Substitutions in a minibinder against tRNA (cytidine(34)-2'-O)-methyltransferase

Target sequence: MRLALYQPDIPQNTGAILRLAACLDVGVDVIEPCGFVWDDRRLRRAGMDYLAGVDLVRHASWPRFLEARPPGRLVLLSTSATLRHTDAAFRPDDTLLLGRESAGVPPDVHHRADLAIRIPLRATARSLNVALAAALVLGEALRQTDGFPPNGIPPDGFPPDPLSDSPFEDPLP

Starting binder sequence, 67 residues: NELIKELARRFVEVLQELVRLVDAGRDDEETRRLYREVFLYLDLFAAYKRGDREAFRKAKAELKAVQ

Modelled complex:
Amino acid sequence: MRLALYQPDIPQNTGAILRLAACLDVGVDVIEPCGFVWDDRRLRRAGMDYLAGVDLVRHASWPRFLEARPPGRLVLLSTSATLRHTDAAFRPDDTLLLGRESAGVPPDVHHRADLAIRIPLRATARSLNVALAAALVLGEALRQTDGFPPNGIPPDGFPPDPLSDSPFEDPLP
Amino acid sequence: NELIKELARRFVEVLQELVRLVDAGRDDEETRRLYREVFLYLDLFAAYKRGDREAFRKAKAELKAVQ
């Protein structure tokens, strides 16, 4: 599972998506040009210290991204799509493609997508923030594919005990 | 692992509720609380992945305090 950001134009949203990806062990493709100057300090404020743990690839253009990307479907998140994200059957090798905050993706990018999906919103709803949209779709995709971090990672130092079955309980030292 | 499956389920539920409130045009303390919960769940996943018991315990305590 990977995220691809098509020409992102708000650095705070890019930083939040990088934090999301780092926490969930998901690779990120950034398709340039960005609508902001790429500045590690600015992105660190939004993404905190997670940037060092992210599989991040920056591509100079859309064609360069298409040449470099791994096998798998391009799944476009688009407000014009008819398939709800909850009705999509995700695959572990899908790349979730997110458009620009201001303008989405051009028609050629839209037509290249293997699948387009939508978050169902009310007609009167405000635009959903792209980082929140990414979290919602990625969360569903990982839930369907059993792809949350422990399935792809060897057992860590956390023992499987009855008190650890509750996310709100830890054994006291 | 059953702990991570339960955390994943709760994370998706919080995301769905947050989107429902945002879709309804809400921008109140409950909406901001759910946003904080989302990031605390992400901190839990990251801490668990790297075996960081202290970070996991901290994020779990902060999550309980927000709820």

The site on the target, tRNA (cytidine(34)-2'-O)-methyltransferase, centred on a largely hydrophobic helical surface. Binder helix 1 lay along target Leu132, Ala135, Leu136, Gly139 and Arg143, while helix 2 covered target Leu20, Cys23 and Leu24, between the charged Arg19 and Asp25. Both helices reached target Phe148, near the start of a long, proline-rich C-terminal tail that also met binder helix 3. All structures and binding outcomes described here were computed, and none was measured in an experiment.

The first mutant carried Glu6→Lys in binder helix 1, where the glutamate had no persistent contact with the target. This charge reversal was predicted to impair binding, and the starting design was retained. The mutant could not be placed on the target with confidence. With no interaction to lose at this position, the contacts did not explain the result.

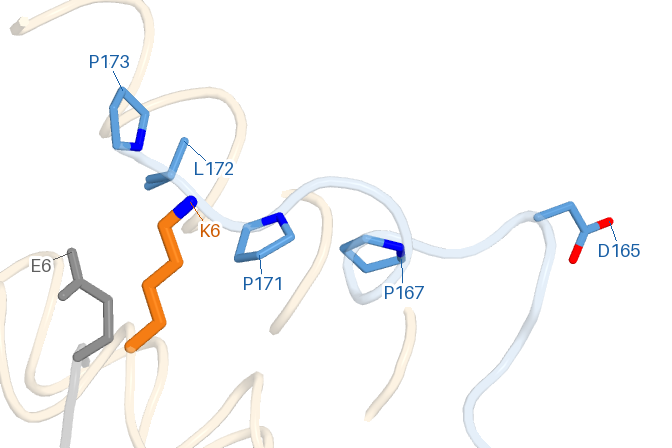
Binder Glu6→Lys, with the old side chain in gray, the new one in orange and target Asp165, Pro167, Pro171, Leu172 and Pro173 in blue. Only one of the repeated predictions is pictured each time, with dashes for its possible hydrogen bonds; a bond that most other predictions lack is treated as absent in the text.

In binder helix 3, Lys60→His replaced a lysine that formed a salt bridge with Asp170 of the target tail. Predicted binding was impaired relative to the starting design, and the lysine stayed. No reliable complex emerged. Histidine is shorter than lysine and mostly uncharged at neutral pH, so it probably could not sustain the same pairing.

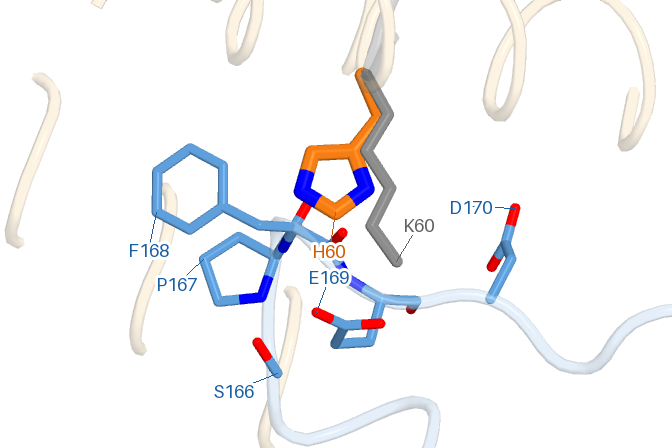
Binder Lys60→His, overlaid on the earlier design's pose, with target residues Ser166 to Asp170.

Val22→Arg put a long, charged side chain near the end of binder helix 1, where the valine grazed target Leu132. The substitution was predicted to impair binding and was discarded. The binder's position became uncertain, possibly because a charged group was poorly accommodated beside the target's nonpolar leucine.

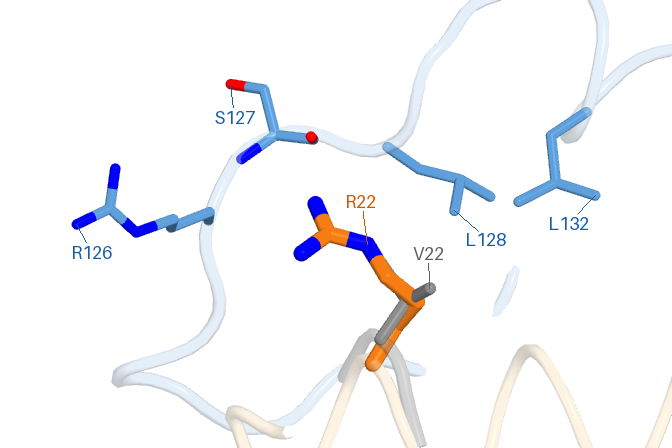
Binder Val22→Arg, superimposed on the earlier design's pose, with target Arg126, Ser127, Leu128 and Leu132.

Tyr41→Asn removed an aromatic ring from binder helix 2 that had made only glancing contact with target Phe168. Compared with the starting design, this mutant had impaired predicted binding, and it was set aside. It yielded no dependable bound structure. So light a contact explained little, although asparagine's low preference for helices may have unsettled the binder itself.

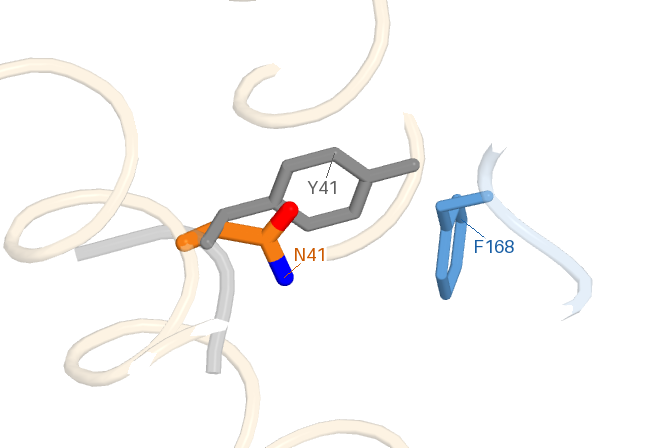
Binder Tyr41→Asn with target Phe168.

Near the start of binder helix 1, Ile4→Leu exchanged a residue resting against target Pro150 for its isomer. The exchange was predicted to impair binding, so isoleucine was kept. The mutant's placement was unresolved. Because size and hydrophobicity were essentially unchanged, the position of the side-chain branch may have mattered for the fit against the proline ring.

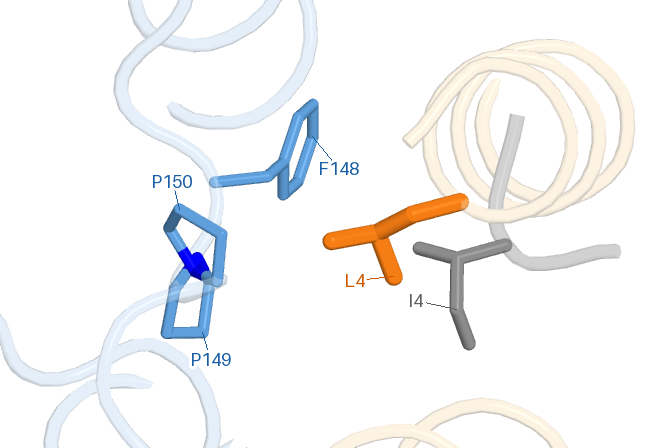
Binder Ile4→Leu with target Phe148, Pro149 and Pro150.

Arg50→Lys kept the positive charge at a position in binder helix 2 where the arginine brushed the target's Tyr50. This substitution was predicted to improve binding, and the mutant became the best design so far. The lysine had no lasting target contact, but the binder shifted on the site and its Val19 gained packing against target Leu128. The benefit may therefore have come indirectly, through better seating of helix 1.

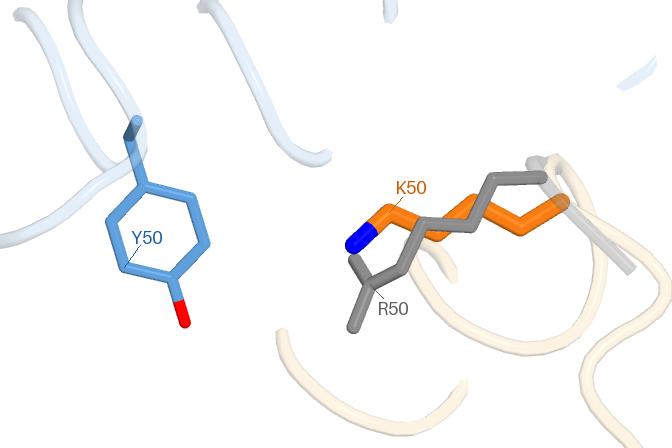
Binder Arg50→Lys with target Tyr50.

On the Lys50 background, Leu3→Ala shortened a side chain of binder helix 1 that lightly touched target Asp161 and Leu172. A large impairment of binding was predicted, and the substitution was dropped. No confident arrangement of the two chains was found. The leucine may have helped to hold the target tail or to pack the binder's own helices, but its faint contacts did not account for the size of the effect.

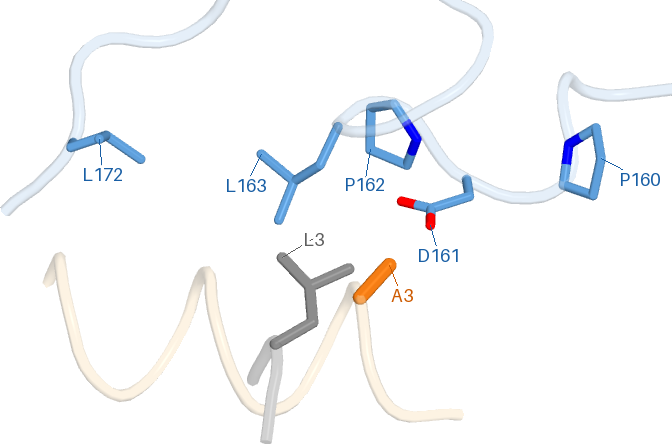
Binder Leu3→Ala with target Pro160, Asp161, Pro162, Leu163 and Leu172.

Arg10→Asn altered a residue of binder helix 1 that, in the best design so far, lay against the target's terminal Pro173 and hydrogen-bonded to its backbone. It was predicted to impair binding severely and was not carried forward. The resulting complex was too uncertain to assign contacts. Asparagine can also donate hydrogen bonds, but it probably lacked the reach to replace arginine here.

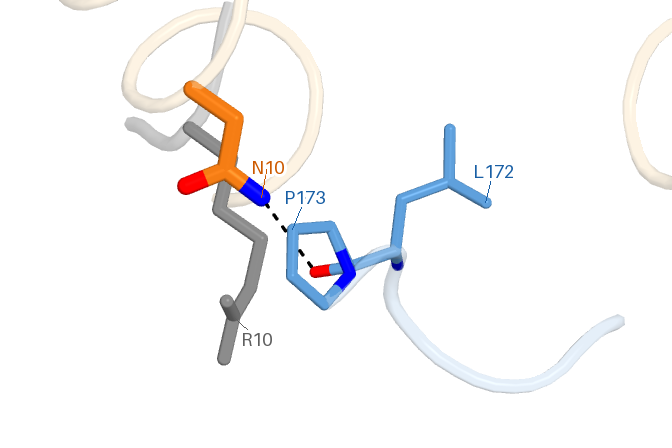
Binder Arg10→Asn with target Leu172 and Pro173.

Val22→Asp changed the valine near the end of binder helix 1, which in the Lys50 design sat against both target Leu128 and Leu132. Predicted binding was greatly impaired, and valine was retained. The mutant had no well-defined position on the target. Since arginine had also been unfavourable here, the likely problem was the cost of placing a charge of either sign against a leucine patch.

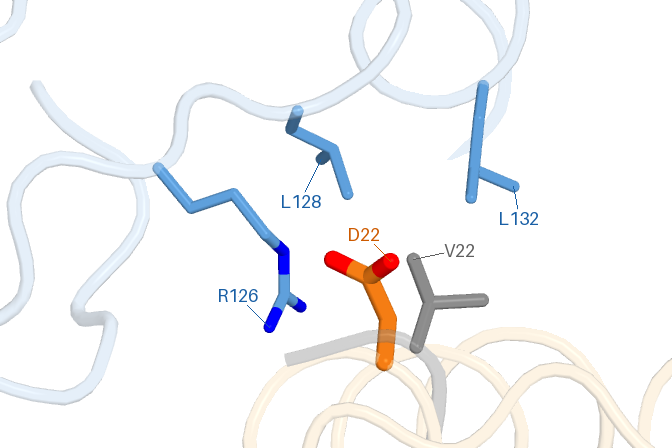
Binder Val22→Asp, overlaid on the earlier design's pose, with target Arg126, Leu128 and Leu132.

In binder helix 2, Phe39→Asp replaced an aromatic ring that leaned on target Arg19 with a small acidic group. The substitution was predicted to improve binding greatly, and it joined Lys50 in the best design so far. Asp39 formed a salt bridge and a backbone hydrogen bond with target Arg19, and binder Leu42 gained packing against the same arginine. Charge pairing probably suited this edge of the site better than a ring did, while leaving the arginine's aliphatic stem available for nonpolar contact.

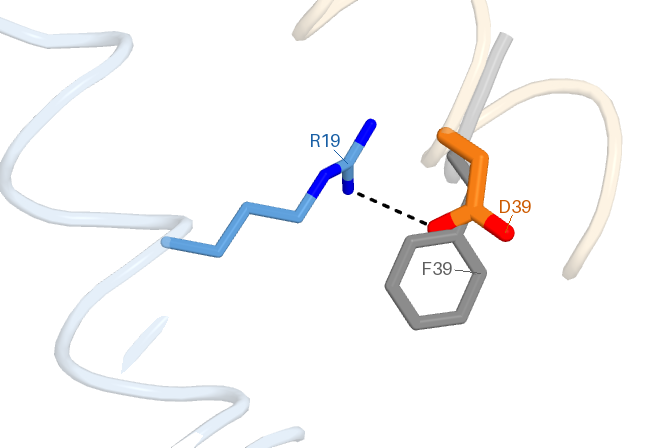
Binder Phe39→Asp with target Arg19.

With Asp39 and Lys50 in place, Leu15→Val trimmed a residue in the middle of binder helix 1 that contacted target Ala135 and Leu136. This was predicted to impair binding strongly, so leucine remained. Valine still reached both target residues, but binder Lys49 lost its contact with target Pro149. The shorter, β-branched side chain may have filled the space less well and altered how the binder sat elsewhere.

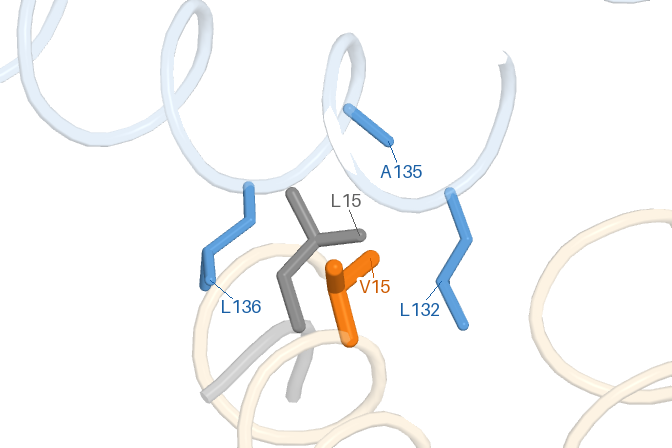
Binder Leu15→Val with target Leu132, Ala135 and Leu136.

Phe45→Tyr added a hydroxyl to a ring in binder helix 2 that nestled among target Leu24, Phe148 and Pro149. The mutant showed a large impairment in predicted binding and was discarded. The tyrosine touched target Cys23, Leu24 and Phe148, while binder Leu42, Ala46 and Lys49 lost their packing against target Leu20, Cys23 and Pro149, respectively. The hydrophobic pocket apparently had little room for a polar extension, and accommodating one may have displaced the helix.

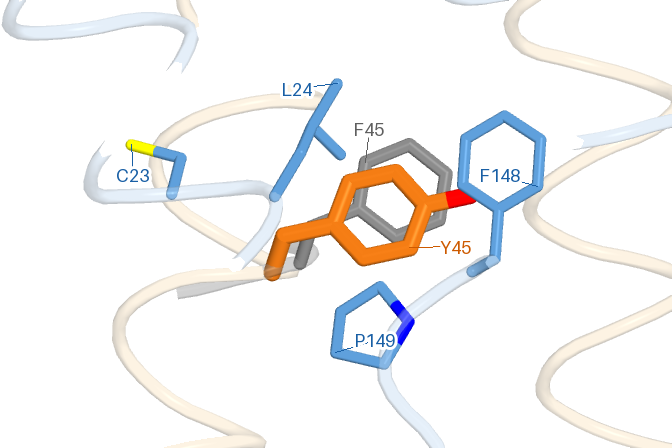
Binder Phe45→Tyr with target Cys23, Leu24, Phe148 and Pro149.

Leu42→Ala truncated a central residue of binder helix 2 that spanned target Arg19, Leu20, Cys23 and Leu24. Binding was predicted to be severely impaired, and the best design so far was unchanged. No trustworthy bound structure was obtained. A methyl group could hardly cover the same surface, which suggested that the leucine served as a hydrophobic anchor.

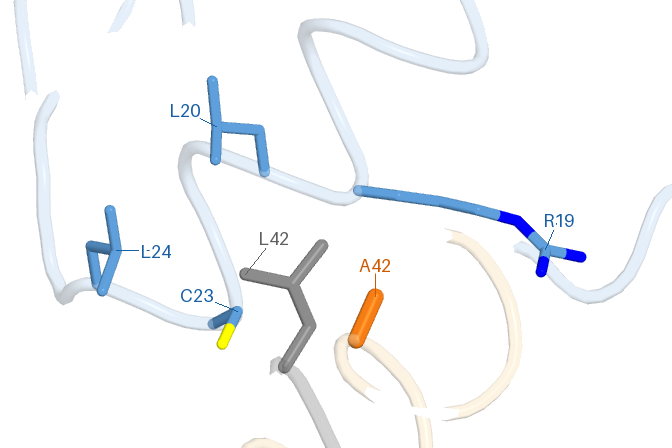
Binder Leu42→Ala with target Arg19, Leu20, Cys23 and Leu24.

Leu44→Met, also in binder helix 2, changed a residue with no consistent target contact. It was predicted to leave binding about the same and was not adopted. Methionine likewise made no stable contact. A similarly sized nonpolar residue was presumably tolerated because this position contributed little to the interface.

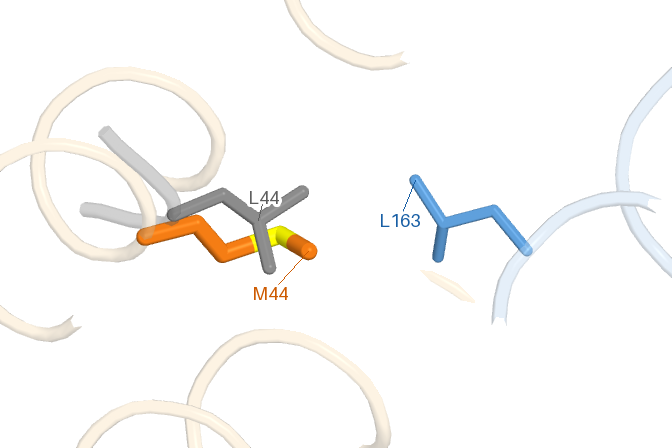
Binder Leu44→Met with target Leu163.

Ala46→Thr enlarged a side chain of binder helix 2 that sat directly against target Cys23. The substitution was predicted to impair binding sharply, and alanine was kept. Despite its greater size, threonine only skimmed the cysteine, and binder Leu42 lost its packing against target Arg19. The branched, more polar side chain probably prevented the close approach that alanine allowed.

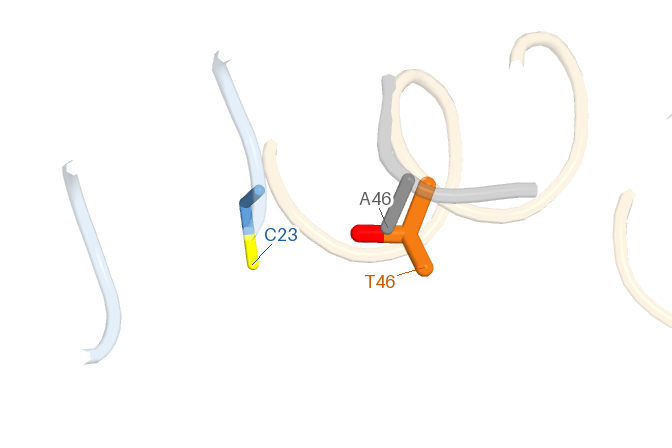
Binder Ala46→Thr with target Cys23.

Ala8→Gly removed the methyl group with which this position in binder helix 1 contacted target Phe148. The change was predicted to improve binding and was kept alongside Asp39 and Lys50. Glycine made only marginal contact with the phenylalanine, and nothing was gained elsewhere, so the contacts offered no clear explanation. Extra room for the target's ring may have outweighed glycine's usual cost to helix stability.

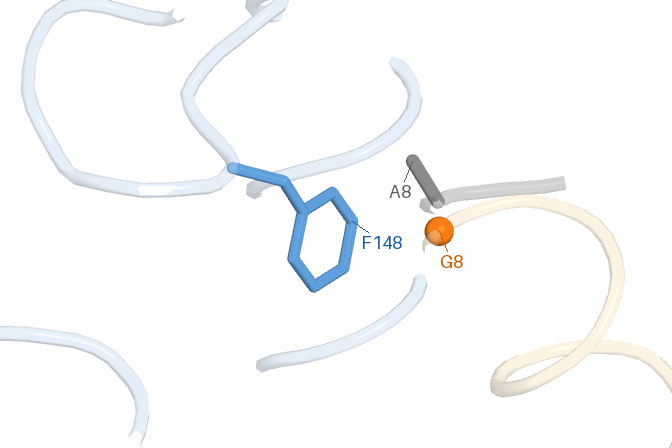
Binder Ala8→Gly with target Phe148.

The best design overall was Ala8→Gly/Phe39→Asp/Arg50→Lys. Together these substitutions were predicted to improve binding greatly over the starting design, and the interface was modelled with confidence.

Final binder sequence: NELIKELGRRFVEVLQELVRLVDAGRDDEETRRLYREVDLYLDLFAAYKKGDREAFRKAKAELKAVQ

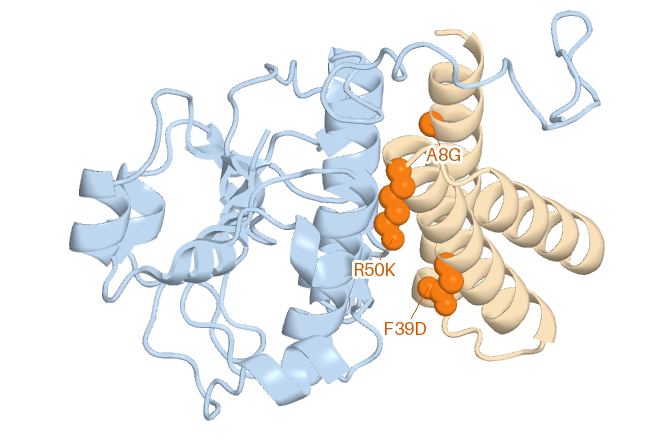
The whole final complex, with the target in pale blue, the binder in pale orange and the substitutions Ala8→Gly/Phe39→Asp/Arg50→Lys as orange spheres.

Overall, the predictions favoured a binder with a closely fitted hydrophobic face spread across two helices. On binder helix 1, Leu15, Leu18, Val19 and Val22 covered the patch formed by target Leu128, Leu132, Ala135 and Leu136, while binder Val12 met target Gly139 and Arg143. Binder Ile4, Phe11 and Phe45 gathered around target Phe148, beside which glycine was preferred to alanine at binder position 8. On helix 2, the favoured residues were a full-sized leucine at 42, phenylalanine rather than tyrosine at 45 and a small alanine at 46, which together fitted target Leu20, Cys23 and Leu24.

Around this core, the predictions favoured complementary polar groups, most clearly an acidic residue at binder position 39, which joined binder Asp43 in pairing with target Arg19. Binder Lys49 paired with target Asp25, and binder Asp23, Arg53 and Lys60 hydrogen-bonded to the target backbone at Arg122, Gly157 and Pro162, respectively. Lysine was preferred to arginine at binder position 50, apparently for indirect reasons. The changes to avoid in the binder were a charge at position 22, smaller side chains at 15 or 42, and added polar bulk at 45 or 46. Near the target tail, the predictions also favoured keeping binder Leu3, Ile4, Glu6, Arg10, Tyr41 and Lys60, although only one alternative was tried at each and the reasons were less certain.